Designing a minibinder against a pantoate-activating enzyme

The surface we are looking at is a largely hydrophobic stretch of beta sheet, flanked by helices that carry several arginines. It belongs to a pantoate-activating enzyme from Gammaproteobacteria, and our sequence may represent just one domain.

Here is the target: MLIIETLLMLRQEVRRWRQQGKRIALVPTMGNLHEGHLTLVDEARARGDIVIVSIFVNPMQFDRADDLARYPRTLQEDCEKLNRHQVDVVFAPLTC

And here is the starting binder, 77 residues long: SVFEKFLKLLKTNKEIKKKPGIPLFIKSKGGPIIIKNKISGDPVIIDKNIPKDEFYDVFFAFLGFSDEEIEKLKKLL

Modelled complex:
């Protein structure tokens, strides 16, 4: 499973796969993934050759500094779930 | 909501409709929203609670819009 952190890299990979004739399914999320999100991923898996899940976390949605400090662990847990669901790419732009 | 304005823009804007690769398919009744590129068939499968700023760059880029087109479209939101 590949992790992409910039929009520039995402555009490059998307261009390559489309030029190869691959179908790309995108599932945008806000992280902290649960069964509802994983159901969307399964629908994407059925519809695409490449599955990309994006995880956007806006720092302003954290009310407390300790919630923000826990974000790297939440991202790792989300990535472990996505890997079990056969996601090819996680797009997780850095917000710090 | 800005996301609802975004979906309306995709359905109604003439410059977007000139793009051959952007059909809009919406799955209603509390299910996900699915937007497919008409040429590639590439789907975007959307939960309604998506934040606006970082997503719109990815959404528009994935749908095949240039950076200049994205800037213009974001002004309409």
């Amino acid at each position: 499973m590949l992790i992409i952190e910039t929009l520039l890299m995402l555009r490059q990979e998307v261009r390559r796969w489309r030029q190869q004739g691959k179908r790309i399914a995108l599932v945008p999320t806000m992280g902290n993934l649960h069964e509802g999100h994983l159901t969307l991923v399964d629908e994407a898996r059925a519809r695409g050759d490449i599955v990309i899940v994006s995880i956007f976390v806006n720092p302003m949605q954290f009310d407390r500094a300790d919630d923000l400090a826990r974000y790297p662990r939440t991202l790792q847990e989300d990535c472990e779930k996505l890997n079990r669901h056969q996601v090819d790419v996680v797009f997780a732009p850095l917000t710090c | 909501s800005v996301f609802e304005k975004f979906l309306k823009l995709l359905k109604t804007n003439k410059e977007i409709k000139k793009k051959p690769g952007i059909p809009l398919f919406i799955k209603s009744k509390g299910g996900p929203i699915i937007i497919k590129n008409k040429i590639s068939g590439d789907p975007v499968i959307i939960d309604k609670n998506i934040p606006k700023d970082e997503f719109y760059d990815v959404f528009f880029a994935f749908l095949g819009f240039s950076d200049e087109e994205i800037e213009k479209l974001k002004k309409l939101l």

Every structure and outcome here comes from computational prediction, with no laboratory measurement behind it.

The binder lays its third strand alongside the target's strand at Leu26 and rests its third helix against target residues including Leu10, Phe56 and Phe91. Binder Asp42 and Asp67 form salt bridges with target Arg18 and Arg11. A script picks changes to the binder, and each candidate is compared with the baseline, the best design so far.

We begin with I50V, which is predicted to be harmless. Binder Ile50, in a loop, only grazes target Pro28 and Met30, and the shorter valine makes no lasting contact. There seems to be little to lose here, and we keep the baseline.

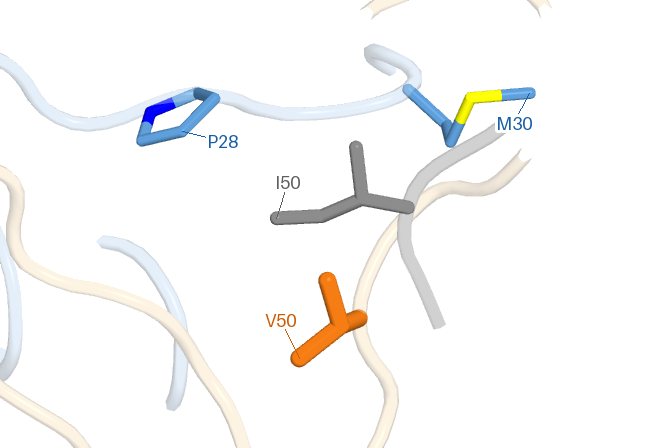
I50V near target Pro28 and Met30, with the old side chain gray, the new one orange and target residues blue. In every panel, a dashed line is a polar contact in that particular model; only those that persist from model to model count as bonds in the text.

N49V + E54R + D67Y is predicted to destabilize the complex. In the baseline, loop residue Asn49 stays off the target, helical Glu54 lies against target Phe56, and Asp67 pairs with target Arg11. The candidate cannot be placed reliably, so we can neither describe new contacts nor single out a culprit. We drop it.

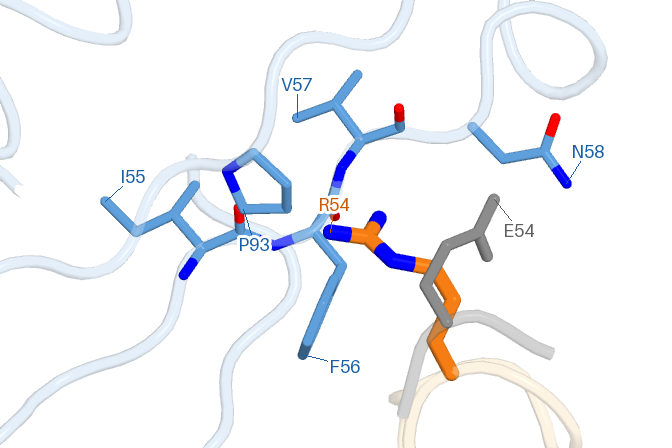
E54R laid onto the earlier design's pose, near target Phe56, Asn58 and Pro93.

Next comes I45D, predicted to be harmful. Ile45, on the binder's third strand, hydrogen-bonds through its backbone to target Leu26, while its side chain nestles against target Leu40, Glu43 and Ala44. With aspartate, the binding arrangement becomes uncertain. Burying a negative charge beside a glutamate is a plausible reason, and the isoleucine stays.

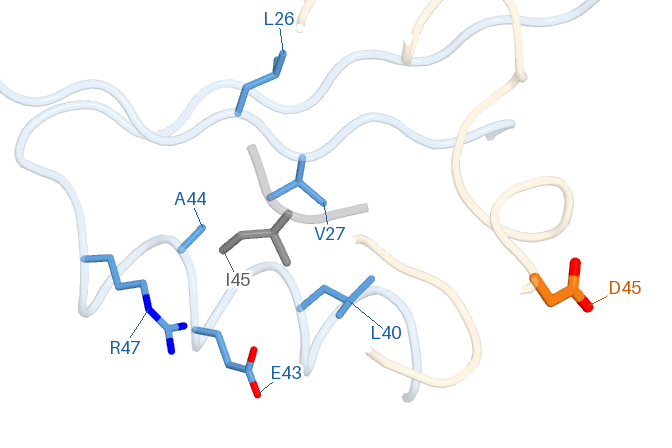
I45D laid onto the earlier design's pose, among target Leu26, Leu40, Glu43 and Ala44.

D67Q is predicted to be neutral. The salt bridge from the binder's fourth helix to target Arg11 disappears, and glutamine merely brushes Arg11 and Leu7. Binder Ala61 meanwhile picks up target Leu7. The bridge looks dispensable, but the baseline stands.

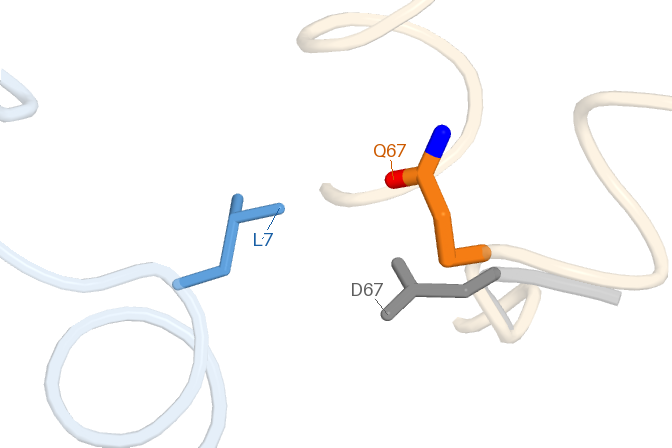
D67Q near target Leu7, with the old binder laid onto the new pose.

P43V + A61Y is predicted to stabilize the complex. Proline has no backbone NH to donate, which limits it in a strand. Binder Val43 keeps the backbone hydrogen bond to target Leu26 and adds pairing with Ile24, although contact with Arg23 goes. On the third helix, Tyr61 reaches target Val14 as well as Arg11. Better strand pairing is an attractive explanation, but this candidate cannot separate the changes. Both enter the baseline.

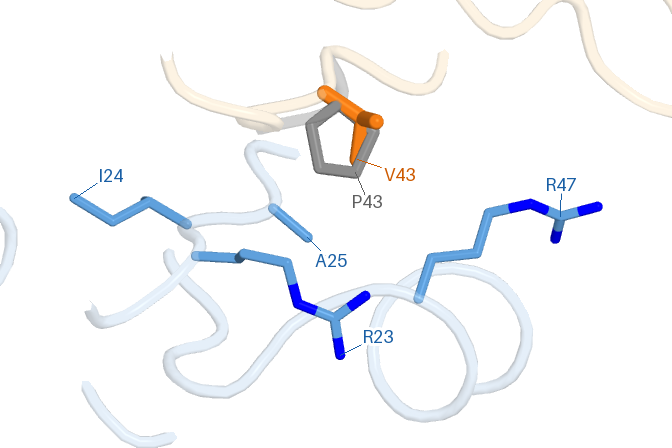
P43V beside target Arg23, Ile24, Ala25 and Arg47.

For P20M, the prediction is that it is helpful. Position 20 lies in the binder's second helix, and neither residue there engages the target. Elsewhere, binder Phe55 gains contact with target Pro28, while binder Val58 and Phe62 lose target Leu26 and Ile52 respectively. These shifts do not explain the gain. Removing a proline might steady the helix, and we carry Met20 forward.

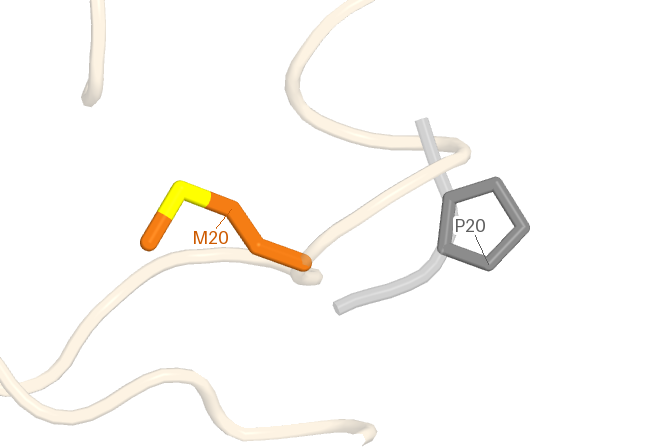
P20M, with the old binder laid onto the new pose and no target residue near enough to draw.

I46M + G64I is predicted to be harmful. On the third strand, methionine touches target Pro28 just as isoleucine does. In the loop, Ile64 loses the glycine's faint contact with target Arg11. Binder Asp67 gains a salt bridge to target Arg15, and binder Ile34 leaves target Arg47. A branched residue may strain that loop, but the cause is unresolved, and we keep neither change.

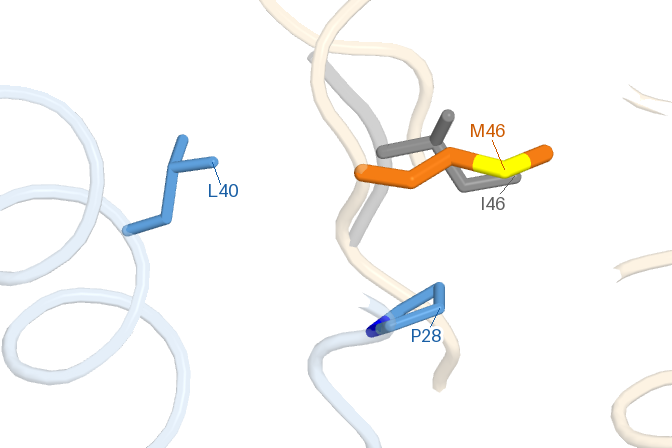
I46M next to target Pro28 and Leu40.

F55L + F62L + G64N is predicted to leave stability about the same. The leucines take over the phenylalanines' work on the third helix, position 55 against target Pro28 and position 62 against Leu10 and Val14, with the backbone bond to Arg18 intact. Binder Asn64 adds a hydrogen bond to target Arg11. Aromatic rings seem optional here, and the baseline is unchanged.

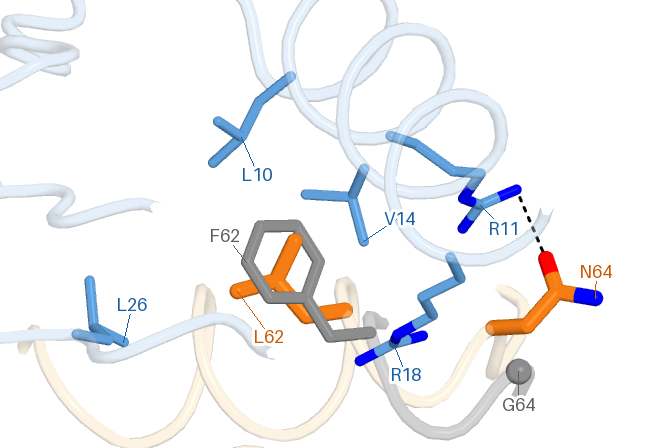
F62L and G64N with target Leu10, Arg11, Val14 and Arg18.

Now Y61A, which is predicted to stabilize the complex. Alanine gives up the tyrosine's hydrogen bond to target Arg11 yet still meets Leu7 and Arg11. Perhaps a small side chain lets the helix sit more comfortably. Ala61 returns to the baseline, which suggests that Val43 is the useful half of the earlier pair.

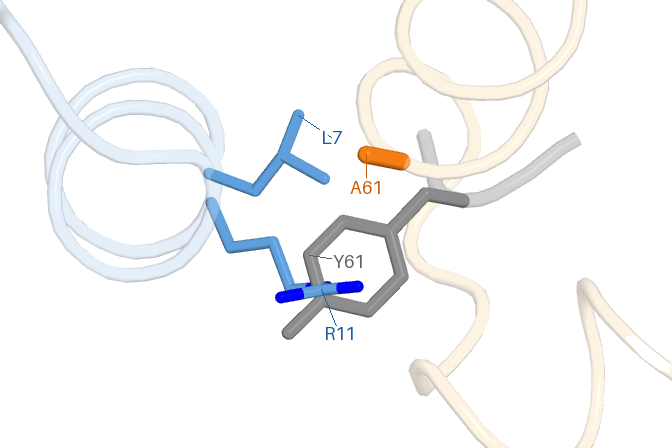
Y61A facing target Leu7 and Arg11.

I34A + D42T + I70M is predicted to destabilize the complex severely. On the binder's second strand, Ala34 retains only a trace of isoleucine's contact with target Arg47. Thr42 replaces the salt bridge to target Arg18 with a hydrogen bond and loses the bond to the backbone of Ile24. Met70, in the fourth helix, loses a marginal touch on target Arg11. Both strand changes are reasonable suspects, though neither is isolated. We discard the candidate.

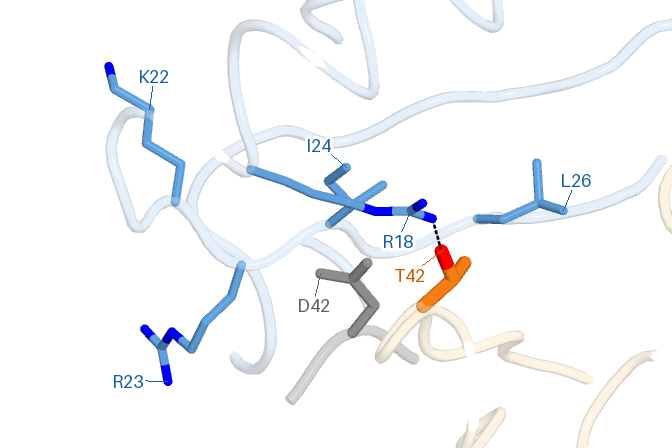
D42T near target Arg18, Arg23 and Ile24.

V44A + E54G is predicted to be harmful. Binder Val44 fits against target Leu26 and Pro28, whereas alanine hardly reaches Leu26. Gly54 nearly loses target Phe56, and binder Val58 lets go of it too. Thinner packing, or a helix loosened by glycine, could be responsible. The baseline holds.

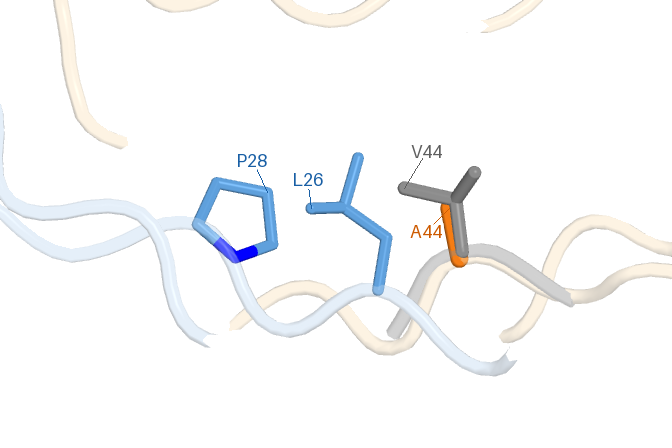
V44A opposite target Leu26 and Pro28.

I26M + S40N + E54F is predicted to be helpful. Binder position 26, in the first strand, still only skims target Arg47, and loop position 40 still skims Arg18 and Arg23. The visible difference is Phe54, which spreads across target Leu7, Phe56, Phe91 and Pro93, where glutamate meets just Phe56. A ring suits that hydrophobic patch, but contacts alone cannot award it the credit. All three changes join the baseline.

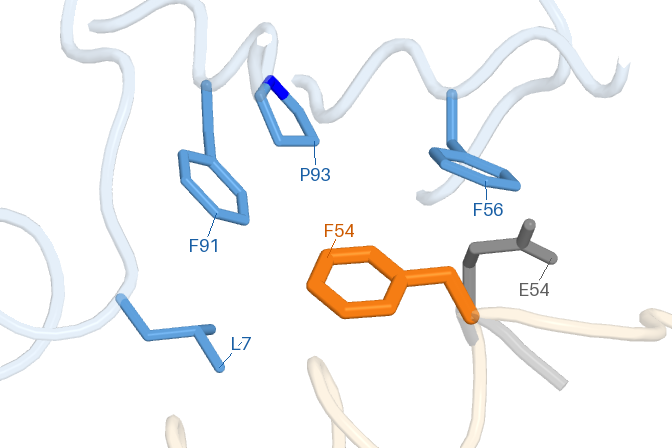
E54F among target Leu7, Phe56, Phe91 and Pro93.

With F54Y, the predicted effect is neutral. Tyrosine covers the same target patch, so its hydroxyl appears to be accommodated without benefit. We stay with phenylalanine.

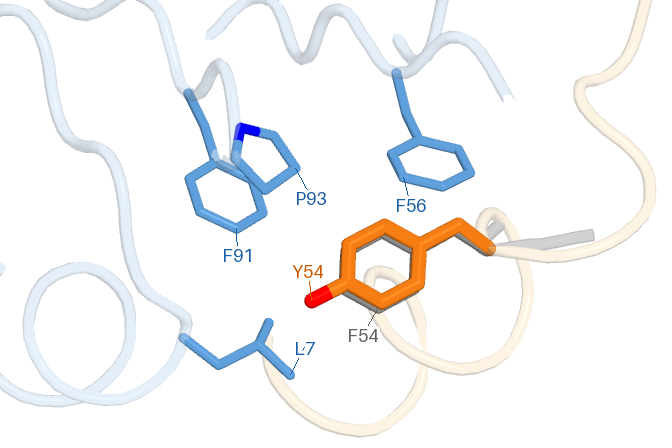
F54Y with target Leu7, Phe56, Phe91 and Pro93.

I50V, tried on this baseline, is predicted to be harmless. Neither side chain holds any contact with the target from this loop, and we leave Ile50 in place.

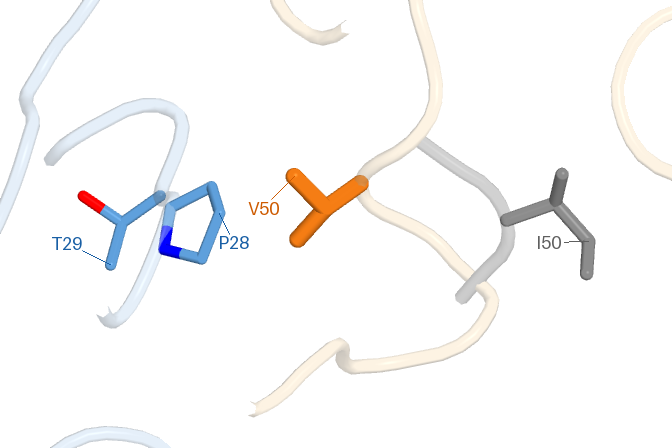
I50V near target Pro28 and Thr29, with the old binder laid onto the new pose.

G30S + P32A + F54E is predicted to make little difference. In a binder loop, Ser30 gains a hydrogen bond to target Glu43, while Ala32 loses most of proline's contact with target Leu40. Glu54 retreats to target Phe56 alone, which binder Val58 also regains. Gains might be offsetting losses, or the ring may matter less than it appears to. We keep the baseline.

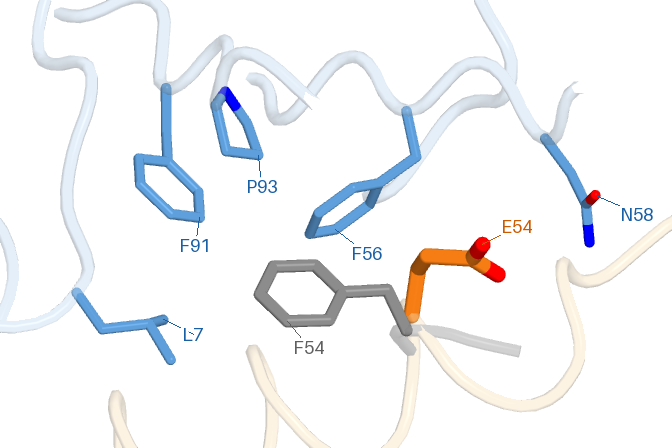
F54E near target Leu7, Phe56, Phe91 and Pro93.

V43Y is predicted to be harmless. Tyrosine preserves the backbone pairing with target Ile24 and Leu26 and the contacts with Ala25 and Arg47. This fits the idea that the backbone matters more here than side-chain size. Val43 stays.

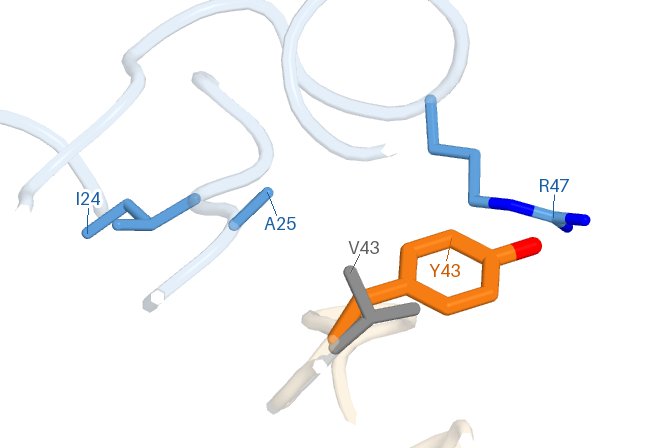
V43Y beside target Ile24, Ala25 and Arg47.

One position along, V44M is predicted to destabilize the complex strongly. Methionine meets the same target Leu26 and Pro28, so the contacts do not account for the loss. Neighboring side chains on a strand point in opposite directions, and this side may need valine's compact, branched shape. We keep Val44.

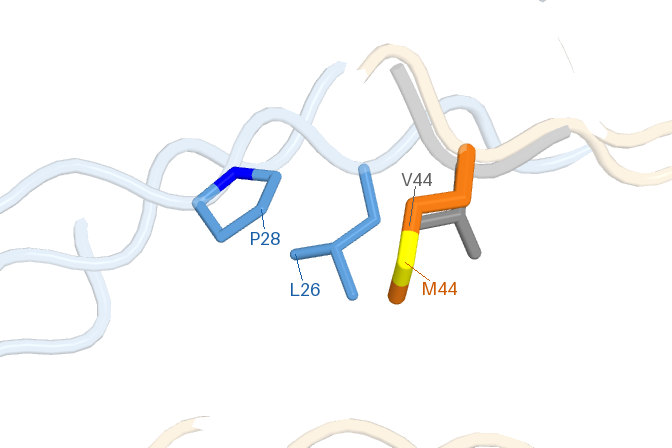
V44M against target Leu26 and Pro28.

P32A + F54E is predicted to be neutral. Binder Ala32 again loosens from target Leu40, and Glu54 keeps only target Phe56. This time there is no Ser30, so its hydrogen bond is not needed to explain the earlier result. Nor can we attribute the gain from I26M + S40N + E54F to the ring alone. The baseline remains.

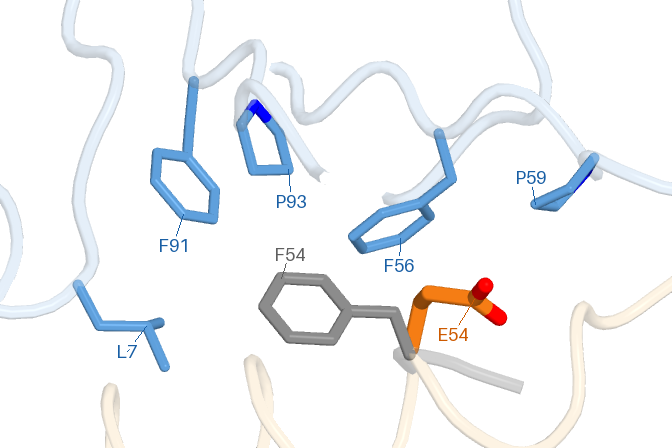
F54E with target Leu7, Phe56, Pro59, Phe91 and Pro93.

That leaves us with the best design, P20M + I26M + S40N + P43V + E54F relative to the start: SVFEKFLKLLKTNKEIKKKMGIPLFMKSKGGPIIIKNKINGDVVIIDKNIPKDFFYDVFFAFLGFSDEEIEKLKKLL

It is predicted to form a far more stable complex than the starting binder, and its interface is modelled with confidence.

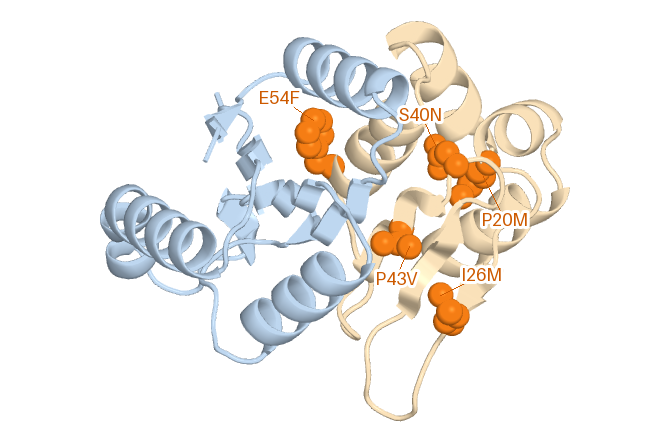
The whole final complex, with the target pale blue, the binder pale orange and side chains that differ from the start as orange spheres.

So what does this target want? The predictions favor a binder strand, positions 42 to 45, paired with target Ile24 and Leu26. Position 43 does well with a residue that offers a backbone NH, whether valine or tyrosine. Position 44 favors valine against target Leu26 and Pro28, and position 45 a hydrophobic isoleucine against Leu40, Glu43 and Ala44. Keeping binder Asp42 by target Arg18, and binder Ile34 by target Arg47, is prudent, although neither is tested alone.

Along the third helix, the predictions favor a small alanine at 61 and accept phenylalanine or leucine at 55 and 62. Position 54 accommodates an aromatic ring without requiring one. Away from the interface, methionine is preferred to proline at 20. The clearest things to avoid are methionine at 44 and aspartate at 45, and extra hydrogen bonds to target Arg11 or Glu43 bring no evident predicted benefit.